# A helical minibinder against a minor capsid protein

Target, a minor capsid protein or one domain of it: MNTLSIEYDILKCGDTSHSFVLSAAADGITQTFTDESQVVVKVGDANLKQVATLDTLVNEDGSLIASSANLAKLTAGQYSVELWQTTDTGVVVYPSNGQAIITLMPSIN

Starting binder, 71 residues: LSLWTRAVIRVIKELKRRIPRMQEELATGGAGELREAKTPAGRRRVRKKIRSLKRRLPRNQAKLARLLAEQ

Predicted complex (target, then binder):
Amino acid sequence: MNTLSIEYDILKCGDTSHSFVLSAAADGITQTFTDESQVVVKVGDANLKQVATLDTLVNEDGSLIASSANLAKLTAGQYSVELWQTTDTGVVVYPSNGQAIITLMPSIN
Amino acid sequence: LSLWTRAVIRVIKELKRRIPRMQEELATGGAGELREAKTPAGRRRVRKKIRSLKRRLPRNQAKLARLLAEQ
């Protein structure tokens, strides 16, 4: 069972300076990443239509730091987040069950 | 320094180290490793490694360029 946890998962709509910390695990074993080019972090709307891709960097502990820079045009609401990892045998998706969520809070328009 | 800024600095340093190693492996190591591999499975592993490097190298180069432009 693949899991994805997101720290700092609440931000104001329009905030392009916000950072998320993403931690992936497979069957409870924390996964570490060393090459950002092997992962894609997708943001989906309520219908799971992709609306953004997060810019990411590998953290010191092998987890990912993601930026809100590509979320500037999204409206307030809750969004699904998935981490897609390319491996030698195919693609692994985190989470494998359910959804990881970020919340864009209403902001002054 | 923010988490993002510290990560940018670290990743730039890592990419500057990683890219020349990948370039050298593509230029000199792949054919030699292929000739030295004695089994079909060993040769298949070397070919997969070369294909992975060919895909990853330009992505790493582009990432470095983007991070340097952001400084």
């Amino acid at each position: 069972m693949n899991t994805l946890s997101i720290e700092y998962d609440i931000l104001k709509c329009g905030d392009t300076s916000h950072s998320f910390v993403l931690s992936a695990a497979a069957d409870g074993i924390t996964q570490t990443f060393t090459d950002e080019s092997q992962v894609v972090v997708k943001v989906g709307d309520a219908n799971l239509k992709q609306v953004a891709t997060l810019d990411t960097l590998v953290n010191e502990d092998g987890s990912l730091i993601a930026s809100s820079a590509n979320l500037a045009k999204l409206t307030a609401g809750q969004y699904s987040v998935e981490l897609w990892q390319t491996t030698d045998t195919g693609v692994v998706v985190y989470p494998s069950n359910g959804q990881a969520i970020i919340t864009l809070m209403p902001s002054i328009n | 320094l923010s988490l993002w800024t510290r990560a940018v600095i670290r990743v730039i340093k890592e990419l500057k180290r990683r890219i020349p190693r990948m370039q050298e492996e593509l230029a000199t190591g792949g054919a030699g490793e292929l000739r030295e591999a004695k089994t079909p499975a060993g040769r298949r592993r070397v070919r997969k490694k070369i294909r992975s490097l060919k895909r990853r190298l330009p992505r790493n180069q582009a990432k470095l360029a983007r991070l340097l432009a952001e400084q």

The site combined a hydrophobic strand surface around target L57 and I65 with an acidic border that included target D35, E36, D55 and E60. From the binder's first helix, W4 lay against target D55, T56, L57, I65, A66 and S67, while A7, V8 and V11 gathered around target L57. Arginines from both binder helices reached the acidic border.

Each change's effect was inferred from a predicted complex, so structures and outcomes alike were computed, not measured. Every round altered the binder and was compared with the best design up to that point, called the parent sequence.

## The middle of the first helix

Round 1 made L15->I, where the leucine had no steady contact with the target. The modelled interface deteriorated sharply, and no reliable binding pose emerged. Contacts did not explain this, although isoleucine branches close to the backbone and may have disturbed the binder's own helix packing.

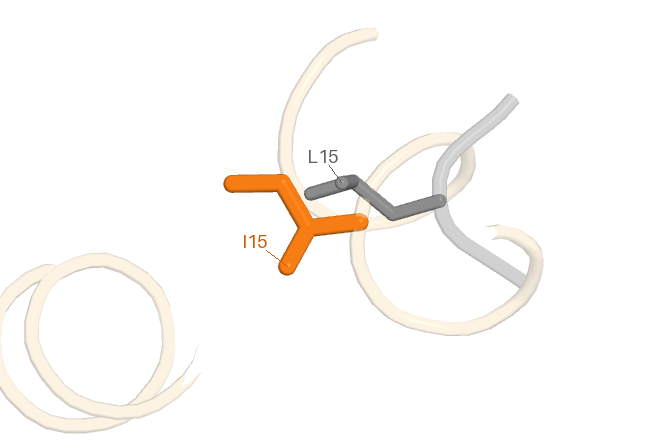
L15->I, with no target residue near enough to draw; close-ups show old side chains in gray, new ones in orange and target residues in blue. Throughout, dashed lines are the polar contacts of just the one model drawn; the text goes by what most predictions agree on, which may be fewer bonds.

Round 2 changed the neighbor, E14->N, which also lacked a steady contact. This variant came out ahead in the prediction and became the parent sequence. N14 made no lasting contact either, but shedding a negative charge may have suited the acidic site.

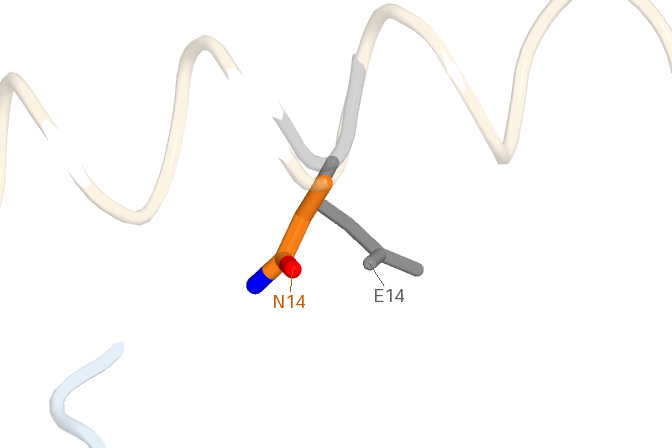
E14->N, with no target residue close enough to appear.

## Polar contacts with the acidic border

Round 3 combined R56->N/R59->H. Binder R56 had formed a salt bridge with target D35 and rested on Q38, while binder R59 lay against target S37 and hydrogen-bonded to its backbone. The variant was predicted to bind far more weakly and could not be placed with confidence. Both replacements were shorter and largely uncharged, so either could have cost the binder its hold here.

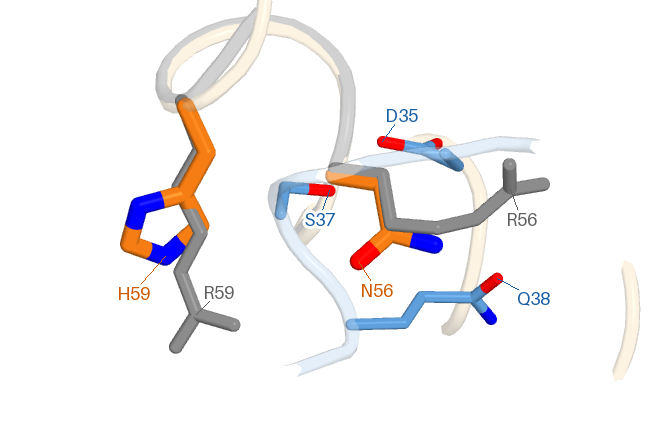
R56->N/R59->H, laid onto the parent's pose, with target D35, S37 and Q38.

In round 4, R10->F/R56->T again replaced the partner of target D35, along with binder R10, which had hydrogen-bonded to the backbone of target V58 and leaned on N59 and E60. The modelled interface deteriorated greatly, leaving the pose uncertain. Phenylalanine cannot donate that hydrogen bond and threonine cannot form a salt bridge, though their effects were not separated.

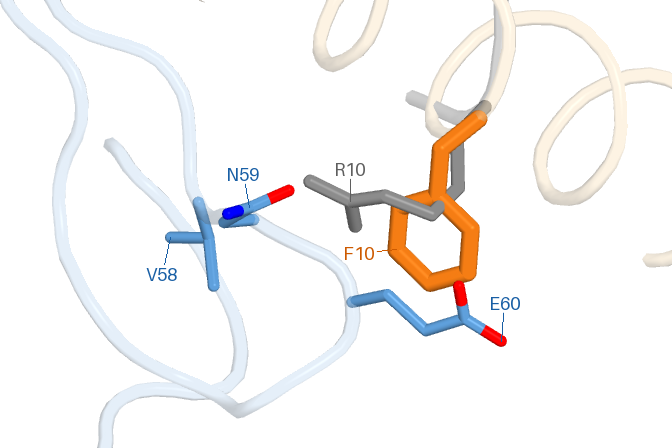
R10->F beside target V58, N59 and E60.

Round 5 tried N60->L, at a binder asparagine hydrogen-bonded to target D35. It was predicted to bind worse, with no dependable pose. Leucine is similar in size but lacks the amide, so the carboxylate probably faced a side chain with no hydrogen bond to offer.

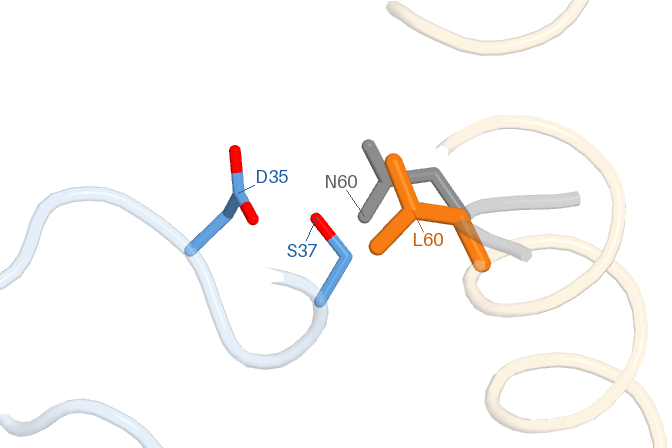
N60->L with target D35 and S37.

Round 6 paired S52->N/K63->N. Binder S52 had only grazed target D88, whereas K63 had made a salt bridge with target D55 and a hydrogen bond to the T56 backbone. The pair came out far behind in the prediction, without a settled pose. Losing the lysine's reach and charge was the likelier cause, but neither change was tried alone.

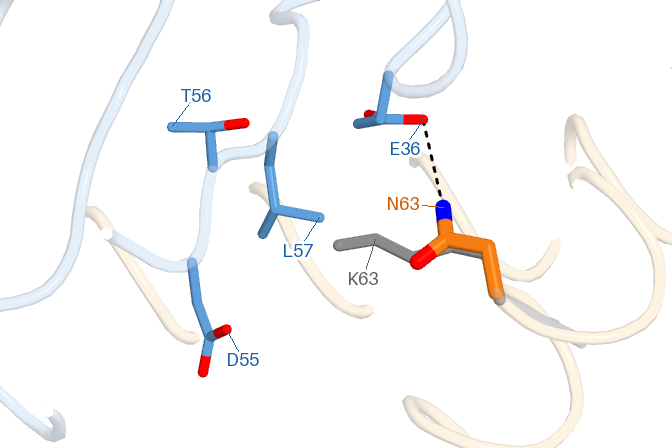
K63->N near target E36, D55, T56 and L57.

## The hydrophobic patch and its flanks

Round 7 made L3->V, where the leucine had brushed target Y8, V21 and I65. The change was predicted to diminish binding greatly, and the binder found no convincing position. Such light contacts hardly accounted for this; leucine's particular shape, or its preference for helices, may have mattered.

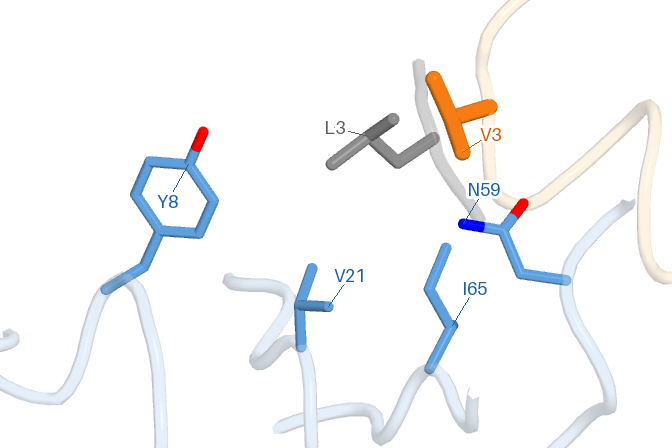
L3->V among target Y8, V21, N59 and I65.

Round 8, A7->G, removed a methyl group that had sat against target L57. The modelled interface deteriorated severely and yielded no trustworthy pose. Glycine would both leave a gap over the leucine and make the helix more flexible, and either could have contributed.

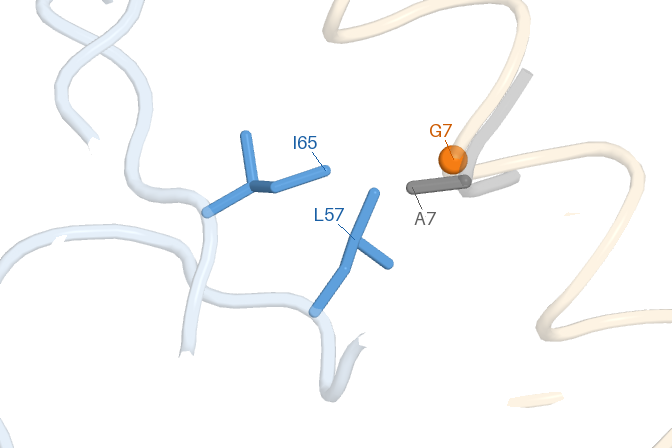
A7->G next to target L57 and I65.

Round 9 tested R56->Q/E70->K. Binder R56 had engaged target D35 and Q38, and binder E70 had sat near the like charge of target D55. The variant was predicted to bind much worse, and its placement was unresolved. Any relief of repulsion at position 70 was apparently insufficient. Every replacement of R56 had now accompanied a large setback, suggesting that its salt bridge mattered, although each came with a second change.

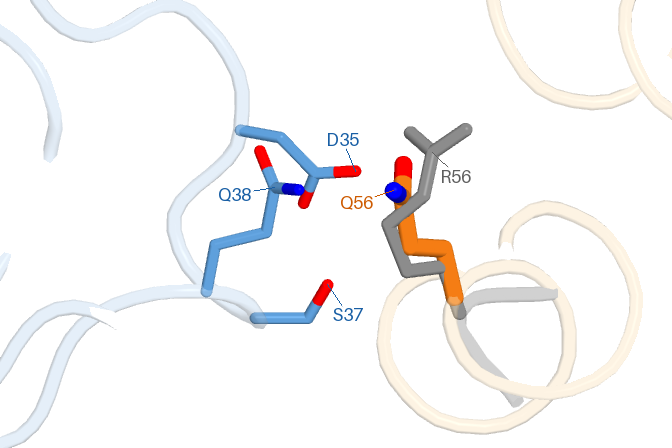
R56->Q, superimposed on the parent's pose, with target D35, S37 and Q38.

Round 10 introduced L3->M/R10->K, replacing the binder's light touch on target Y8, V21 and I65 and its contacts with target V58, N59 and E60. These conservative changes came out far behind in the prediction, with no reliable pose. Lysine kept the charge, so arginine's hydrogen-bonding geometry may have counted, but methionine at position 3 could equally have been responsible.

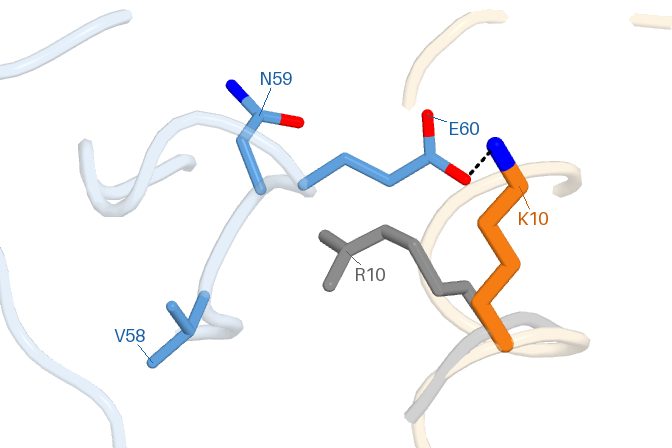
R10->K alongside target V58, N59 and E60.

In round 11, V8->A/E24->R changed a valine resting on target L57 and a glutamate with no steady contact. The modelled interface improved, and both changes entered the parent sequence. A8 only skimmed target L57, and R24 had no regular partner. Binder R10 gained a salt bridge with target E60 and lost its packing against target N59. Alanine's helix preference or the added positive charge might have helped, but the pairing left this open.

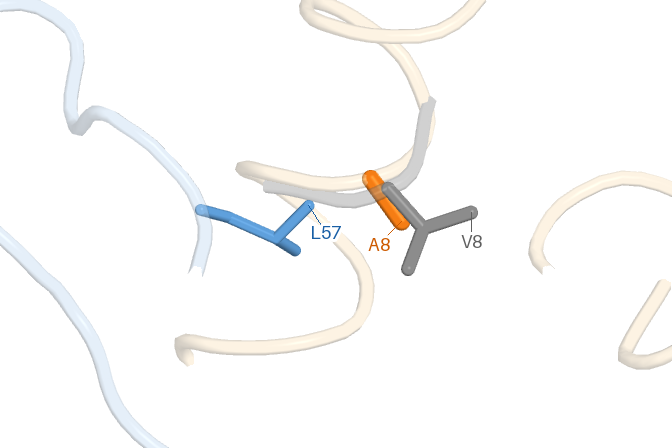
V8->A beside target L57.

## Positions outside the contact surface

Round 12 made M22->L/A41->S, one change in each helix, at residues with no consistent target contact. Together they were predicted to boost binding, and both were carried forward. Neither new residue made a steady contact, and binder R10 lost its salt bridge with target E60. The contacts therefore did not explain the gain, which may have arisen within the binder's fold.

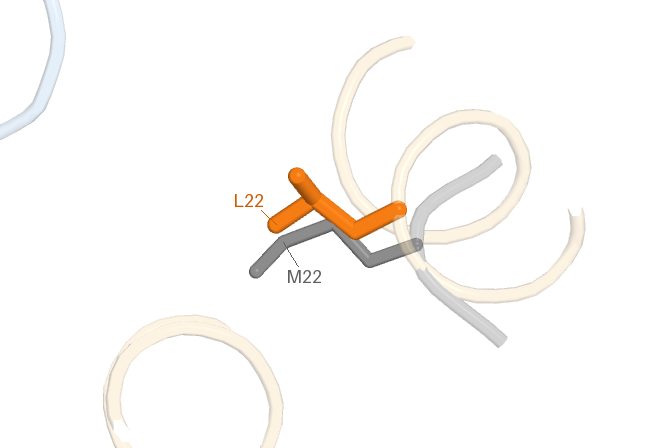
M22->L, with no target residue within drawing range.

## Around target D35 and Y8

Round 13 combined N60->L/E70->Q. Binder N60 by then hydrogen-bonded to both target D35 and S37, and binder E70 still lay near target D55. The variant was predicted to bind far more weakly. L60 scarcely reached D35 and S37, and Q70 scarcely reached D55. Binder R18 lost a salt bridge with target E36 and binder R56 left target Q38, although binder R10 regained contact with target N59 and the V58 backbone. Round 5 pointed to the missing amide as the likelier cause.

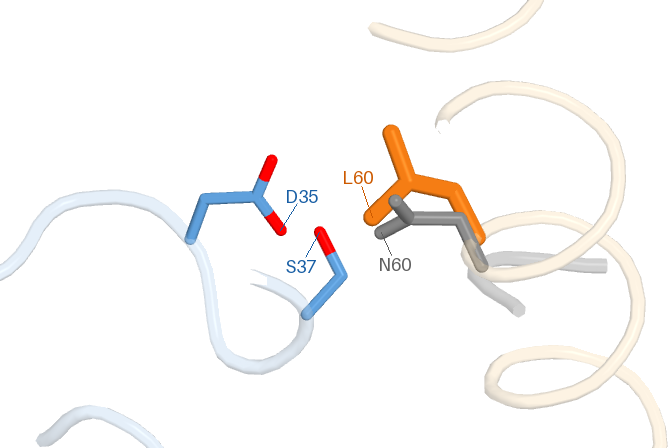
N60->L, one of the two changes, with target D35 and S37.

Round 14 tried L3->W/W4->Y. Binder L3 now rested on target Y8, and W4 still spanned target D55 to L57 and I65 to S67. The modelled interface deteriorated heavily, and no pose was well supported. Tyrosine may have covered the patch less fully, or tryptophan may have crowded position 3.

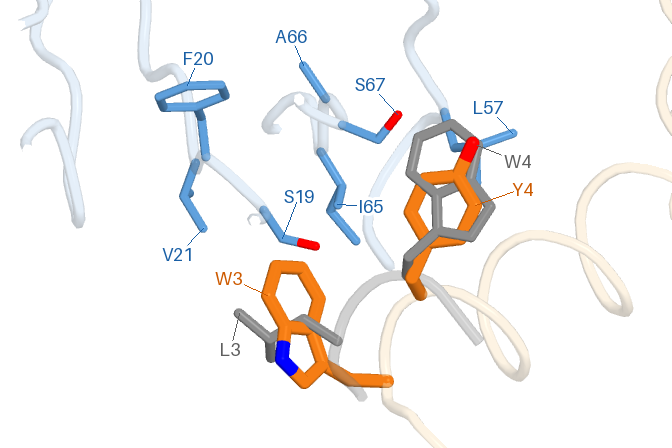
L3->W/W4->Y with target S19, F20, V21, L57, I65, A66 and S67.

Round 15 made L3->Y/R18->M. Besides the leucine against target Y8, this replaced an arginine that had salt bridges with target D35 and E36 and a hydrogen bond to the T34 backbone. The variant was predicted to bind much worse and had no clear pose. Methionine could supply none of those polar bonds, though the bulkier residue at position 3 may have shared the responsibility.

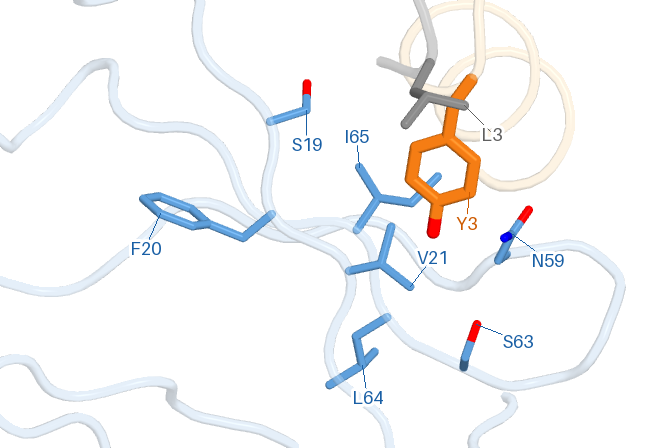
L3->Y, overlaid on the parent's pose, with target S19, F20, V21, N59, S63, L64 and I65.

Round 16 applied N60->L alone to the updated parent sequence, replacing the hydrogen-bond partner of target D35 and S37. It came out far behind in the prediction. L60 merely packed against target S37, and binder R18 lost its backbone bond to target T34, its packing on D35 and its salt bridge with E36. Binder K48 gained a contact with target D88. The asparagine thus appeared to support a wider polar network, and replacing it was enough for a setback like that of round 13.

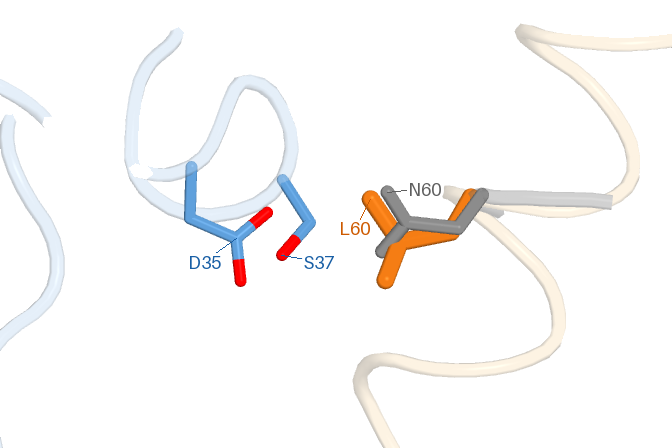
The lone change N60->L, with target D35 and S37.

## The whole interface

The best design came from round 12 and carried V8->A/E14->N/M22->L/E24->R/A41->S. It was predicted to bind far better than the starting design, with a confidently modelled interface.

Final binder: LSLWTRAAIRVIKNLKRRIPRLQRELATGGAGELREAKTPSGRRRVRKKIRSLKRRLPRNQAKLARLLAEQ

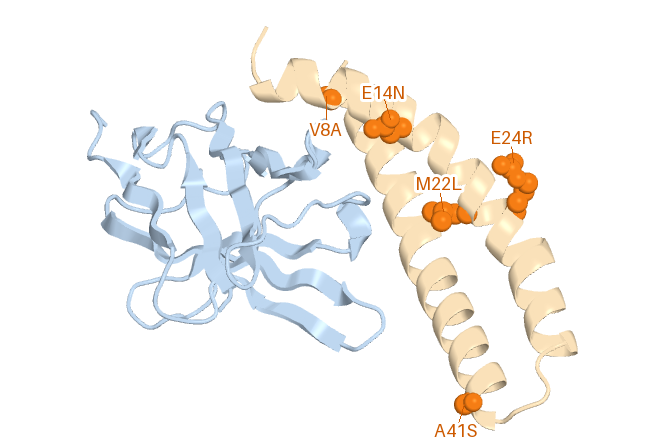
The final complex, with the target pale blue, the binder pale orange and side chains that differ from the start as orange spheres.

The predictions favored nonpolar cover over target L57, supplied by binder W4, A7, V11 and L67, with the tryptophan also reaching target I65. They favored leucine at binder position 3, against target Y8. Alanine was accommodated at position 8, whereas glycine at 7 was not. V11 and L67 were never varied.

Along the acidic border, the predictions favored long, positive side chains and hydrogen-bond donors. Binder R18 and R56 paired with target D35, and binder K63 and R66 with target D55. Binder R55 and R59 bonded to the backbone of target S37, and binder R10 met target N59 and E60. These basic residues were changed only in pairs or not at all, so the clearest evidence concerned binder N60, whose amide linked target D35 and S37.

The predictions argued against putting leucine in that polar network, shortening or neutralizing the basic contacts, and assuming that similar hydrophobic residues are interchangeable, even at a position such as binder L15 with no steady target contact. The gains came mostly with changes outside the contact surface, which left the polar contact residues in place and made the binder more positive overall.